Researcher: What makes a binder better against this DED domain-containing protein from the coral Acropora? Here are the two sequences.

Target: MSEVTYNDLLYRISKRIDKINALEHVLYVCRGKLPHGASDTIRDTRSLFEKLEESNYLGVGSLRVLKDVLKALKEWDLHEKVENFERLRGEYEKLRETVIRVLEELNDMERLKSAVGKRKIPKERKNDVRSLVNVLRTDCLDLFRGIFTELNNDELRTALEKYQNRRTQYEACEKEEGSLVT
Starting binder: QAEFTEEDEDELEEILYEDELLEEEIEAQAPYLSEEQIEYFRSRRRRRRRRRIRRVLRRVLLRRR

Folding the sequences together gives this model.
């Protein structure tokens, strides 16, 4: 799952909140999740999100605070975008588990290491398929493309297509929301 | 030296690898991003790297009895 996609979600939400001057309202909504007095030092939504991340209320896997904020502001389009991001994340996790299972069944770590080549990956991550796939993240899809093509695995092809379709749907919503030129 | 284990060094290598991947992704998207977006993404990358390194260093310091 791309970190840039998560960062872009936060960027767009922060810009909207700042544009409509809703920071004080949002600080009130989040008051139970902030250290006492922290709201006096927060000057923009970006800084608020950093505090929420430091306190573990916000992260790529924990977006409820964003949905609560967007619901309070009645920003239903952005609320839907967060839900679509969660669906994309879920589909990526399914794809990752399918990749891991298929490559474990292949049982050829030397072939995987050869495909990785000279990339500077921690050596302990090359000892098993799960660790290798987890550190490579989406790069494994390109690096192992030749292996996937030779395996011709229907389950993996279906999982990849589902993920790519969900990503395309997510990006279509993004373009519809973000394209304002005056 | 005696305070840094092989596990600590491996974790630092992983942090640096993931940081490089994020920067490569930002650079690939840069032609399609505003300067403000690029700065924001890079700021978040640096903050994530700093936080993860600090966690390793705190663990090393707590081990020095």
């Amino acid at each position: 799952m791309s970190e840039v996609t998560y960062n872009d979600l936060l960027y767009r939400i922060s810009k909207r909140i700042d544009k409509i001057n809703a920071l004080e309202h949002v600080l009130y909504v989040c008051r139970g999740k902030l250290p006492h007095g922290a709201s006096d030092t927060i000057r923009d939504t970006r800084s608020l999100f950093e505090k929420l991340e430091e306190s573990n209320y916000l992260g790529v896997g924990s977006l409820r605070v964003l949905k609560d904020v967007l619901k309070a502001l009645k920003e239903w389009d952005l609320h839907e975008k967060v839900e679509n991001f969660e669906r994309l994340r879920g589909e990526y996790e399914k794809l990752r588990e399918t990749v891991i299972r298929v490559l474990e069944e292949l049982n050829d770590m030397e072939r995987l290491k050869s495909a990785v080549g000279k990339r500077k990956i921690p050596k302990e991550r090359k000892n098993d398929v799960r660790s290798l796939v987890n550190v490579l993240r989406t790069d494994c899809l390109d690096l192992f493309r030749g292996i996937f093509t030779e395996l011709n695995n229907d389950e993996l092809r279906t999982a990849l297509e589902k993920y790519q379709n969900r990503r395309t749907q997510y990006e279509a919503c993004e373009k519809e929301e973000g394209s304002l030129v005056t | 030296q005696a305070e840094f284990t092989e596990e600590d060094e491996d974790e630092l290598e992983e942090i640096l690898y993931e940081d490089e991947l994020l920067e490569e992704e930002i650079e690939a998207q840069a032609p399609y991003l505003s300067e403000e977006q690029i700065e924001y993404f890079r700021s978040r990358r640096r903050r994530r790297r700093r936080r993860r390194i600090r966690r390793v260093l705190r663990r090393v310091l707590l081990r020095r009895r």

Where does the binder sit?

Modeller: Its two helices lie across a mixed surface. Helix 1, rich in acidic residues, runs past the target's S2, E3 and V4 at one end and K120, I121, P122, R125 and V135 at the other. Helix 2, rich in arginine, crosses the target's Y11 and R46 and reaches its acidic E50, E53 and E54. All of this is computed: the structures are models, and each outcome is a predicted shift in binding that nobody has measured.

Researcher: Take the double mutant E13Q + E25I. In the parent, E13 packs against the target's P122, while E25 hydrogen-bonds to S2 and packs on V4. Is complex formation favoured or disfavoured?

Modeller: Disfavoured, by prediction, so the parent stays. The model settles on no clear placement for either new side chain. I25 cannot replace the hydrogen bond to S2, which may contribute, but the two changes are not separated.

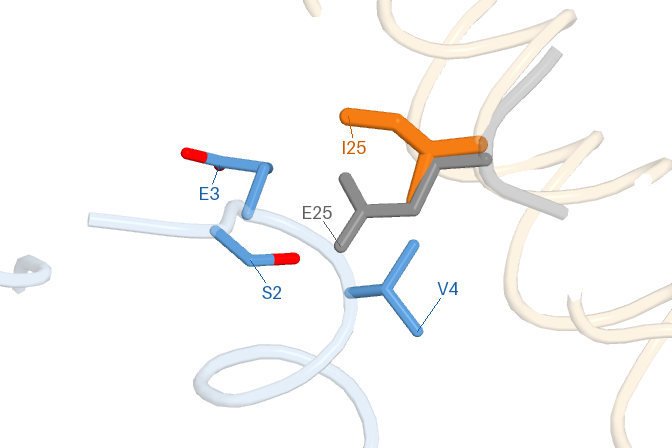
Close-up of E25I near the target's S2, E3 and V4, with the old side chain gray, the new one orange and the target blue. Each close-up shows one of several predicted models, with close polar atoms joined by dashes; the description keeps to bonds found in a majority of the models.

Researcher: Next, E14I + E25Q. E14 forms a salt bridge with the target's R125 and packs on V135; E25 has the contacts just described. What is the net effect on binding?

Modeller: No net effect is predicted, and the parent is kept. I14 now packs on P122 and R125, while Q25 makes only slight contact around S2, E3 and V4. Elsewhere, the binder's E18 gains a salt bridge with the target's R137, which may help offset what is lost.

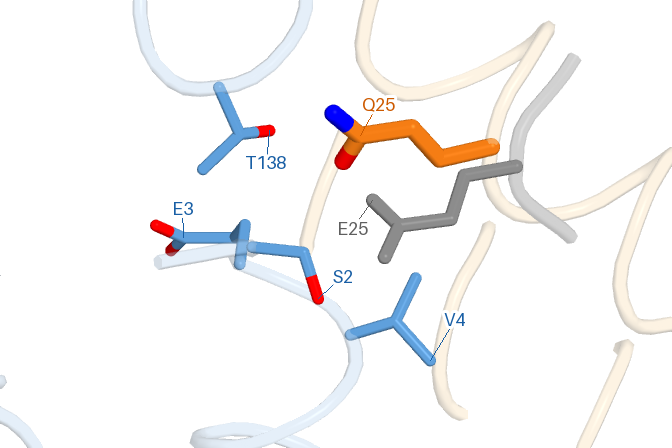
Close-up of E25Q near the target's S2, E3, V4 and T138.

Researcher: Now R51F, late in helix 2, where the arginine has no lasting contact with the target. Gain, loss or neutral?

Modeller: Neutral, as modelled, and the parent is unchanged. F51 finds no lasting contact either, so there is probably little at this spot to win or lose.

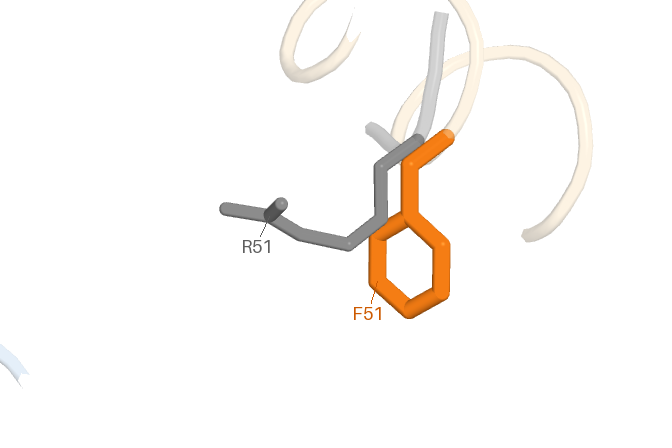
Close-up of R51F, with no target residue near enough to be drawn.

Researcher: Y40P falls within helix 2, where Y40 packs on the target's Y11 and R46. Would this mutant hold the target more firmly?

Modeller: No, it is expected to hold much less firmly, and the parent stands. No dependable pose emerges for P40. Proline removes the aromatic ring and also tends to disrupt a helix, so either effect could be to blame.

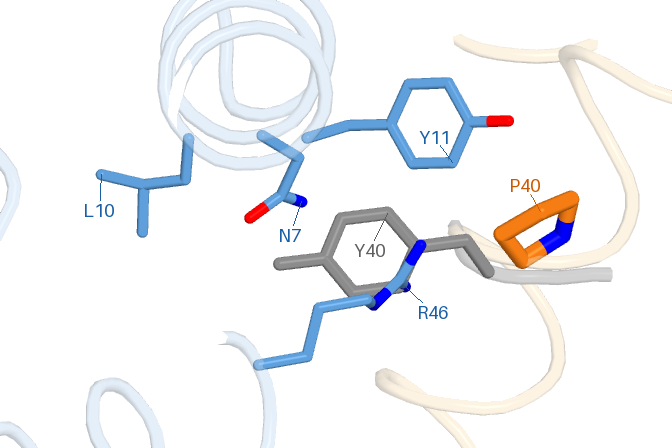
Close-up of Y40P near the target's N7, L10, Y11 and R46.

Researcher: In I26F, the old isoleucine only grazes the target's V4. Does the change favour the complex or disfavour it?

Modeller: It is predicted to disfavour it, so I26 remains. The position of F26 is left uncertain. Phenylalanine is bulkier and may fit poorly, but the contacts do not explain the result.

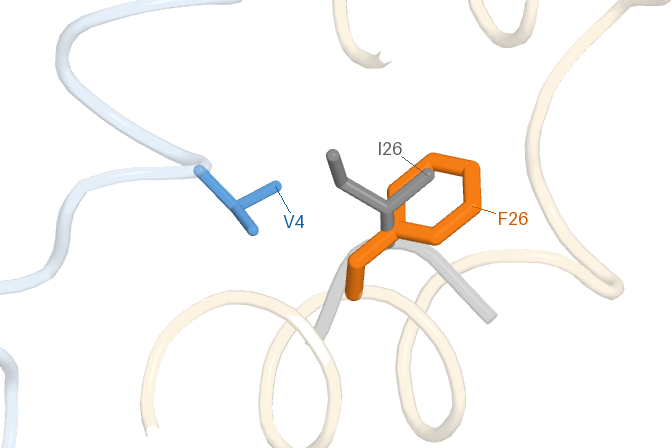
Close-up of I26F beside the target's V4.

Researcher: L21E + L33Y changes helix 1 and the loop between the helices. L21 lightly touches the target's V135 and D139; L33 has no steady contact. What is the net effect?

Modeller: A large net gain in predicted binding, so this mutant becomes the parent. E21 forms a salt bridge with the target's R119, despite lying near the like-charged D139, and Y33 packs on V4 and D8. New charge pairing and new aromatic packing are both plausible sources, but their shares cannot be told apart.

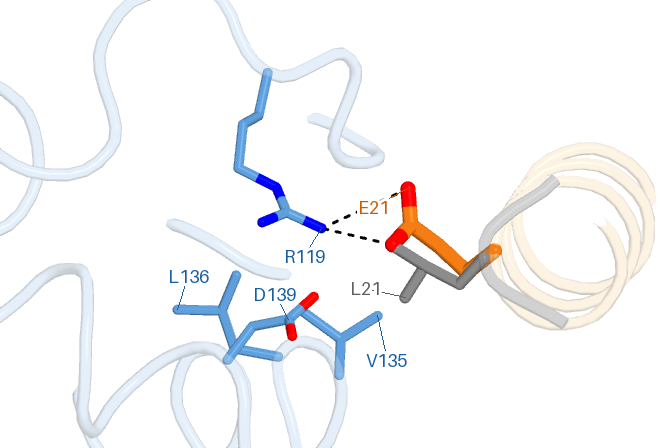
Close-up of L21E near the target's R119, V135, L136 and D139.

Researcher: From that parent, E25Y + E36Y. E25 hydrogen-bonds to S2 and packs on S2 and V4. E36, in helix 2, hydrogen-bonds to the target's Y11, packs on it, and forms a salt bridge with K15. How would you label this one?

Modeller: Loss, and a large one by prediction; the parent holds. Neither tyrosine is placed reliably. Both changes remove a negative charge and add bulk, which may undo the pairing with K15 in particular, though the pair cannot be split.

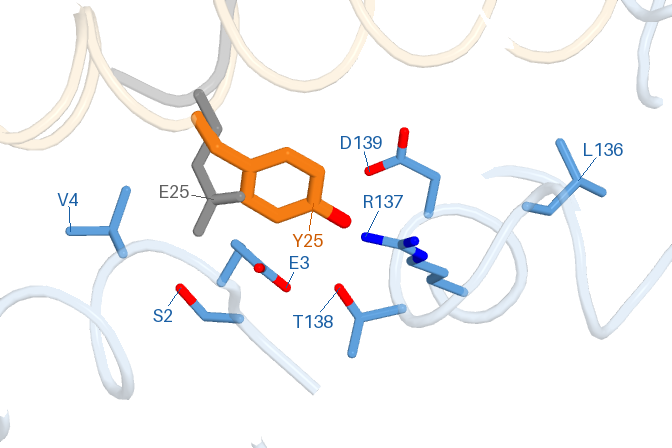
Close-up of E25Y, laid onto the earlier design's pose, near the target's S2, E3, V4, L136, R137, T138 and D139.

Researcher: Back to position 14, with E14F alone. Here E14 has its salt bridge with R125 but also sits near the target's like-charged E124. Is the grip firmer or weaker with phenylalanine?

Modeller: About as firm as before, according to the model, and the parent is kept. F14 packs on P122, R125 and V135. Packing seems to make up for the lost charge pair.

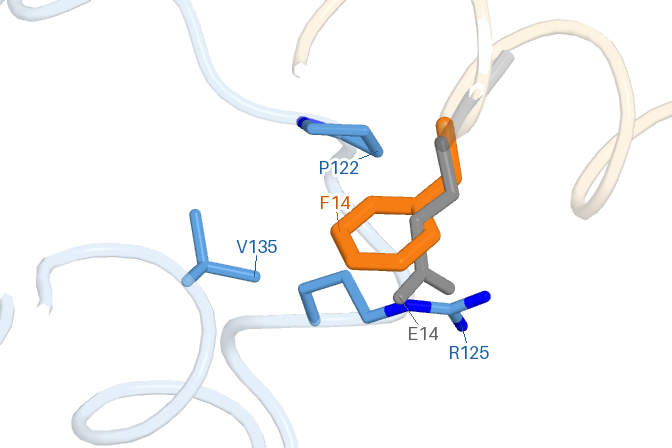
Close-up of E14F near the target's P122, R125 and V135.

Researcher: E25H tests position 25 alone, replacing the glutamate that hydrogen-bonds to S2 and packs on S2 and V4. Is the complex favoured?

Modeller: Disfavoured, strongly so in the prediction, and E25 stays. H25 has no trustworthy pose. Histidine is polar too, but its ring has a different shape and lacks glutamate's negative charge, so it may not suit this spot.

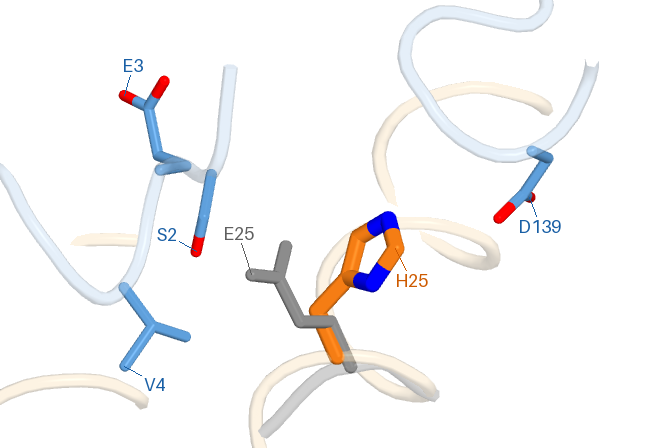
Close-up of E25H, laid onto the earlier design's pose, near the target's S2, E3, V4 and D139.

Researcher: Y40W swaps one aromatic for a larger one, where Y40 packs on the target's Y11 and R46. What does that do overall?

Modeller: It brings a net gain in predicted binding, and W40 enters the parent. It keeps both contacts and adds L10, as a larger ring plausibly could. Elsewhere, E25 gains hydrogen bonds to the backbone of the target's E3 and V4, E14 packs on P122, and R44 no longer packs on N7.

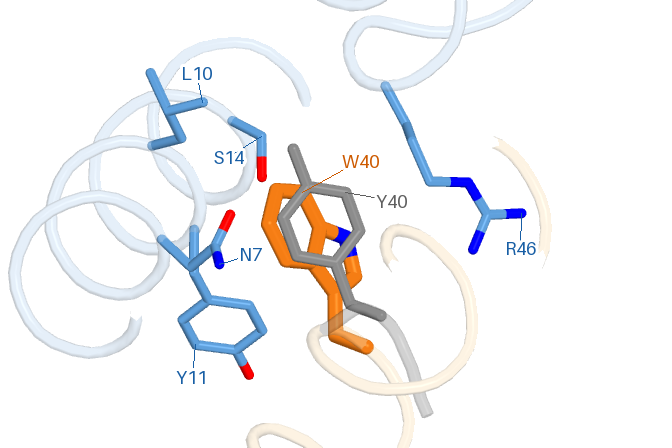
Close-up of Y40W near the target's N7, L10, Y11, S14 and R46.

Researcher: Now four changes together: E14M + Y17A + E25A + Q37L. E14 pairs with R125 and packs on P122. Y17 packs on K120, I121, P122 and V135. E25 hydrogen-bonds to S2 and to the backbone of E3 and V4. Q37 hydrogen-bonds to the target's D8 and packs on Y11. Gain, loss or neutral?

Modeller: A large predicted loss, leaving the parent in place. None of the four new side chains has a settled position. Y17A removes a broad aromatic contact and E25A removes hydrogen-bonding ability, so both are suspects, but nothing here isolates either.

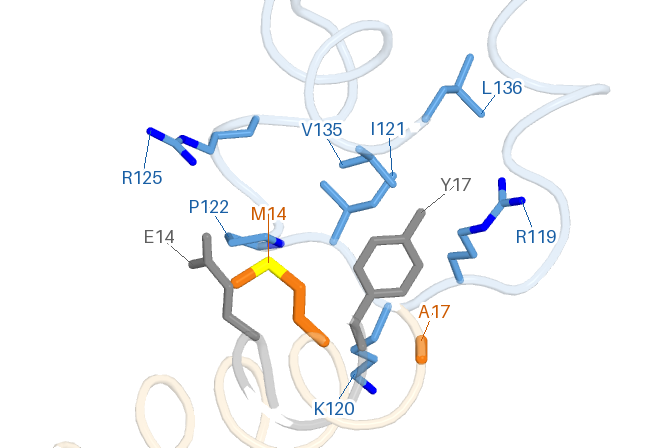
Close-up of Y17A and E14M near the target's R119, K120, I121, P122, R125, V135 and L136.

Researcher: D10R + E21D + E36D + F41K is another foursome. D10 lies against the target's like-charged E124, E21 pairs with R119, E36 bonds to Y11 and K15, and F41 packs on V4, N7 and D8. Does the binder hold on better?

Modeller: No, far less firmly in the prediction, so the parent remains. Again the new contacts cannot be read. D10R looks sensible on charge alone, whereas F41K gives up an aromatic ring that packs on V4. That may be costly, but the blame cannot be assigned.

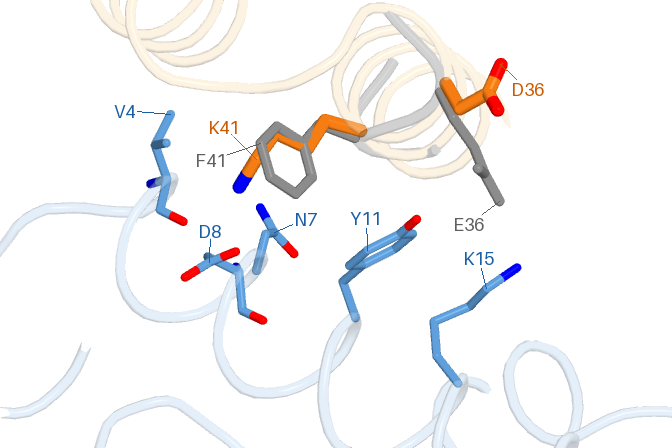
Close-up of F41K and E36D, laid onto the earlier design's pose, near the target's V4, N7, D8, Y11 and K15.

Researcher: In L22F + R47F, L22 packs on the target's E3, and R47 forms a salt bridge with E50 while sitting near the target's own R46. Is formation favoured?

Modeller: Disfavoured, the model suggests, and the parent carries on. F22 packs on E3 and V4, and F47 on E50, E53 and E54. So contact is not lacking, but phenylalanine cannot pair with those acids by charge. E25 also loses its hydrogen bonds to the backbone of E3 and V4. Which change matters more is unclear.

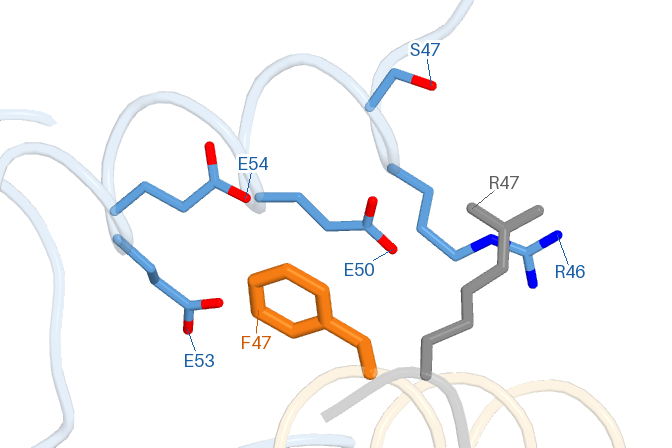
Close-up of R47F near the target's R46, S47, E50, E53 and E54.

Researcher: L22N + E36D returns to two familiar positions, with L22 on E3 and E36 bonded to Y11 and K15. What is the net effect?

Modeller: None to speak of in the prediction, and the parent is retained. N22 still packs on E3 and adds a hydrogen bond to the target's R137, while the shorter D36 only brushes Y11. A gain at one position may be covering a loss at the other.

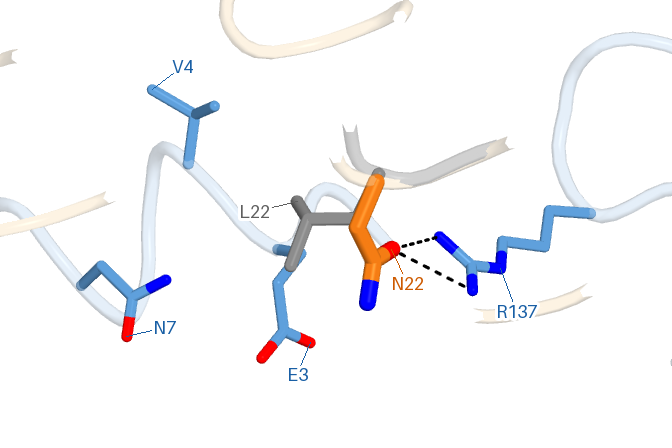
Close-up of L22N near the target's E3, V4, N7 and R137.

Researcher: E25M + R48H: E25 has its hydrogen bonds to S2 and to the backbone of E3 and V4, and R48 barely meets E3. Which label fits?

Modeller: Loss, as computed, so neither change is adopted. M25 keeps only packing on S2, since its side chain cannot replace those hydrogen bonds, a likely part of the cost. H48 does gain a hydrogen bond to the target's E53, but L22 and E36 each lose a contact.

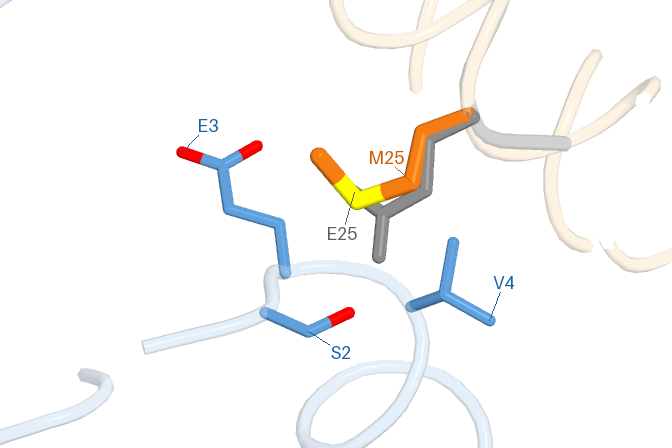
Close-up of E25M near the target's S2, E3 and V4.

Researcher: Q37A trims a side chain that hydrogen-bonds to D8 and packs on Y11. Firmer or weaker?

Modeller: Neither; the predicted hold is about the same, and the parent stays. A37 still packs on Y11, and F41 now does too, which may balance the lost hydrogen bond. E14 no longer packs on P122.

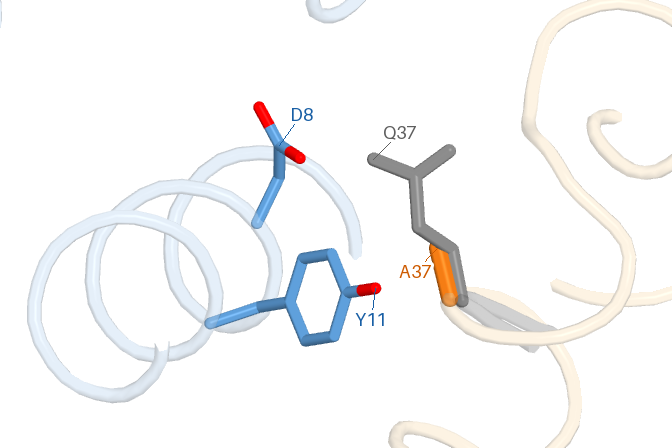
Close-up of Q37A near the target's D8 and Y11.

Researcher: Then L22V + Q37A + R44M + R51F. L22 packs on E3, and Q37 contacts D8 and Y11. R44 hydrogen-bonds to N7, pairs with E53 and packs on the target's R46. R51 now pairs with E54. Is the complex favoured?

Modeller: Favoured, by prediction, and all four changes are carried forward. V22 keeps E3, A37 keeps Y11, M44 keeps R46 and F51 packs on E54. W40 also reaches F49, and F41 reaches Y11. More packing around helix 2 may outweigh the lost charge pairs, but no single change can be credited.

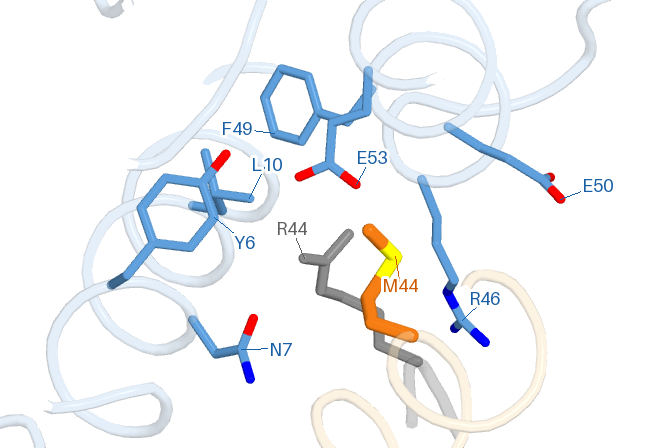
Close-up of R44M near the target's Y6, N7, L10, R46, F49, E50 and E53.

Researcher: Which design is best overall?

Modeller: This last mutant, predicted to bind far better than the starting binder. It carries L21E, L22V, L33Y, Q37A, Y40W, R44M and R51F.

Final binder: QAEFTEEDEDELEEILYEDEEVEEEIEAQAPYYSEEAIEWFRSMRRRRRRFRIRRVLRRVLLRRR

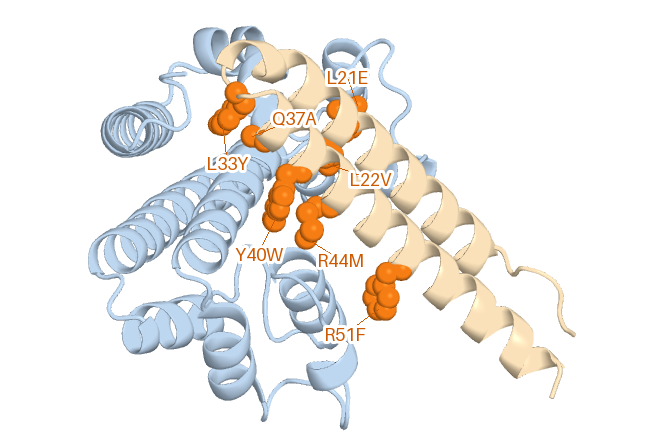
The whole final complex, with the target pale blue, the binder pale orange and the side chains that differ from the start shown as orange spheres.

Researcher: So what does this target want from a binder?

Modeller: The predictions favor a large aromatic at position 40, against the target's L10, Y11, R46 and F49: tryptophan over tyrosine, and never proline. They favor glutamate at 25, bonded to S2 and the backbone of E3 and V4. Histidine alone is costly there, and isoleucine, tyrosine, alanine and methionine all appear in losing combinations. Glutamine passes once, alongside E14I.

Researcher: And the rest of the surface?

Modeller: E21 facing R119 and Y33 on V4 and D8 look valuable as a pair. Y17 and F41 are best kept as broad aromatic contacts, though each is lost only in a group of changes. An acid at 36 suits Y11 and K15; aspartate is tolerated beside L22N, while tyrosine falls with E25Y. Near E50, E53 and E54, arginines at 47 and 48 offer matching charge, and R47F appears only in a losing pair. Yet 44 can be methionine within a winning set, so not every arginine is needed.

Researcher: Where is there freedom?

Modeller: Position 14 accepts phenylalanine, and 37 accepts alanine. At 22, valine sits in a winning set and asparagine in a neutral pair, while phenylalanine sits in a losing one. Avoid phenylalanine at 26. Above all, be wary of changing several contact residues at once: both foursomes that disturb E21 or E25 along with a large aromatic are predicted to fail badly, and neither shows which change is at fault.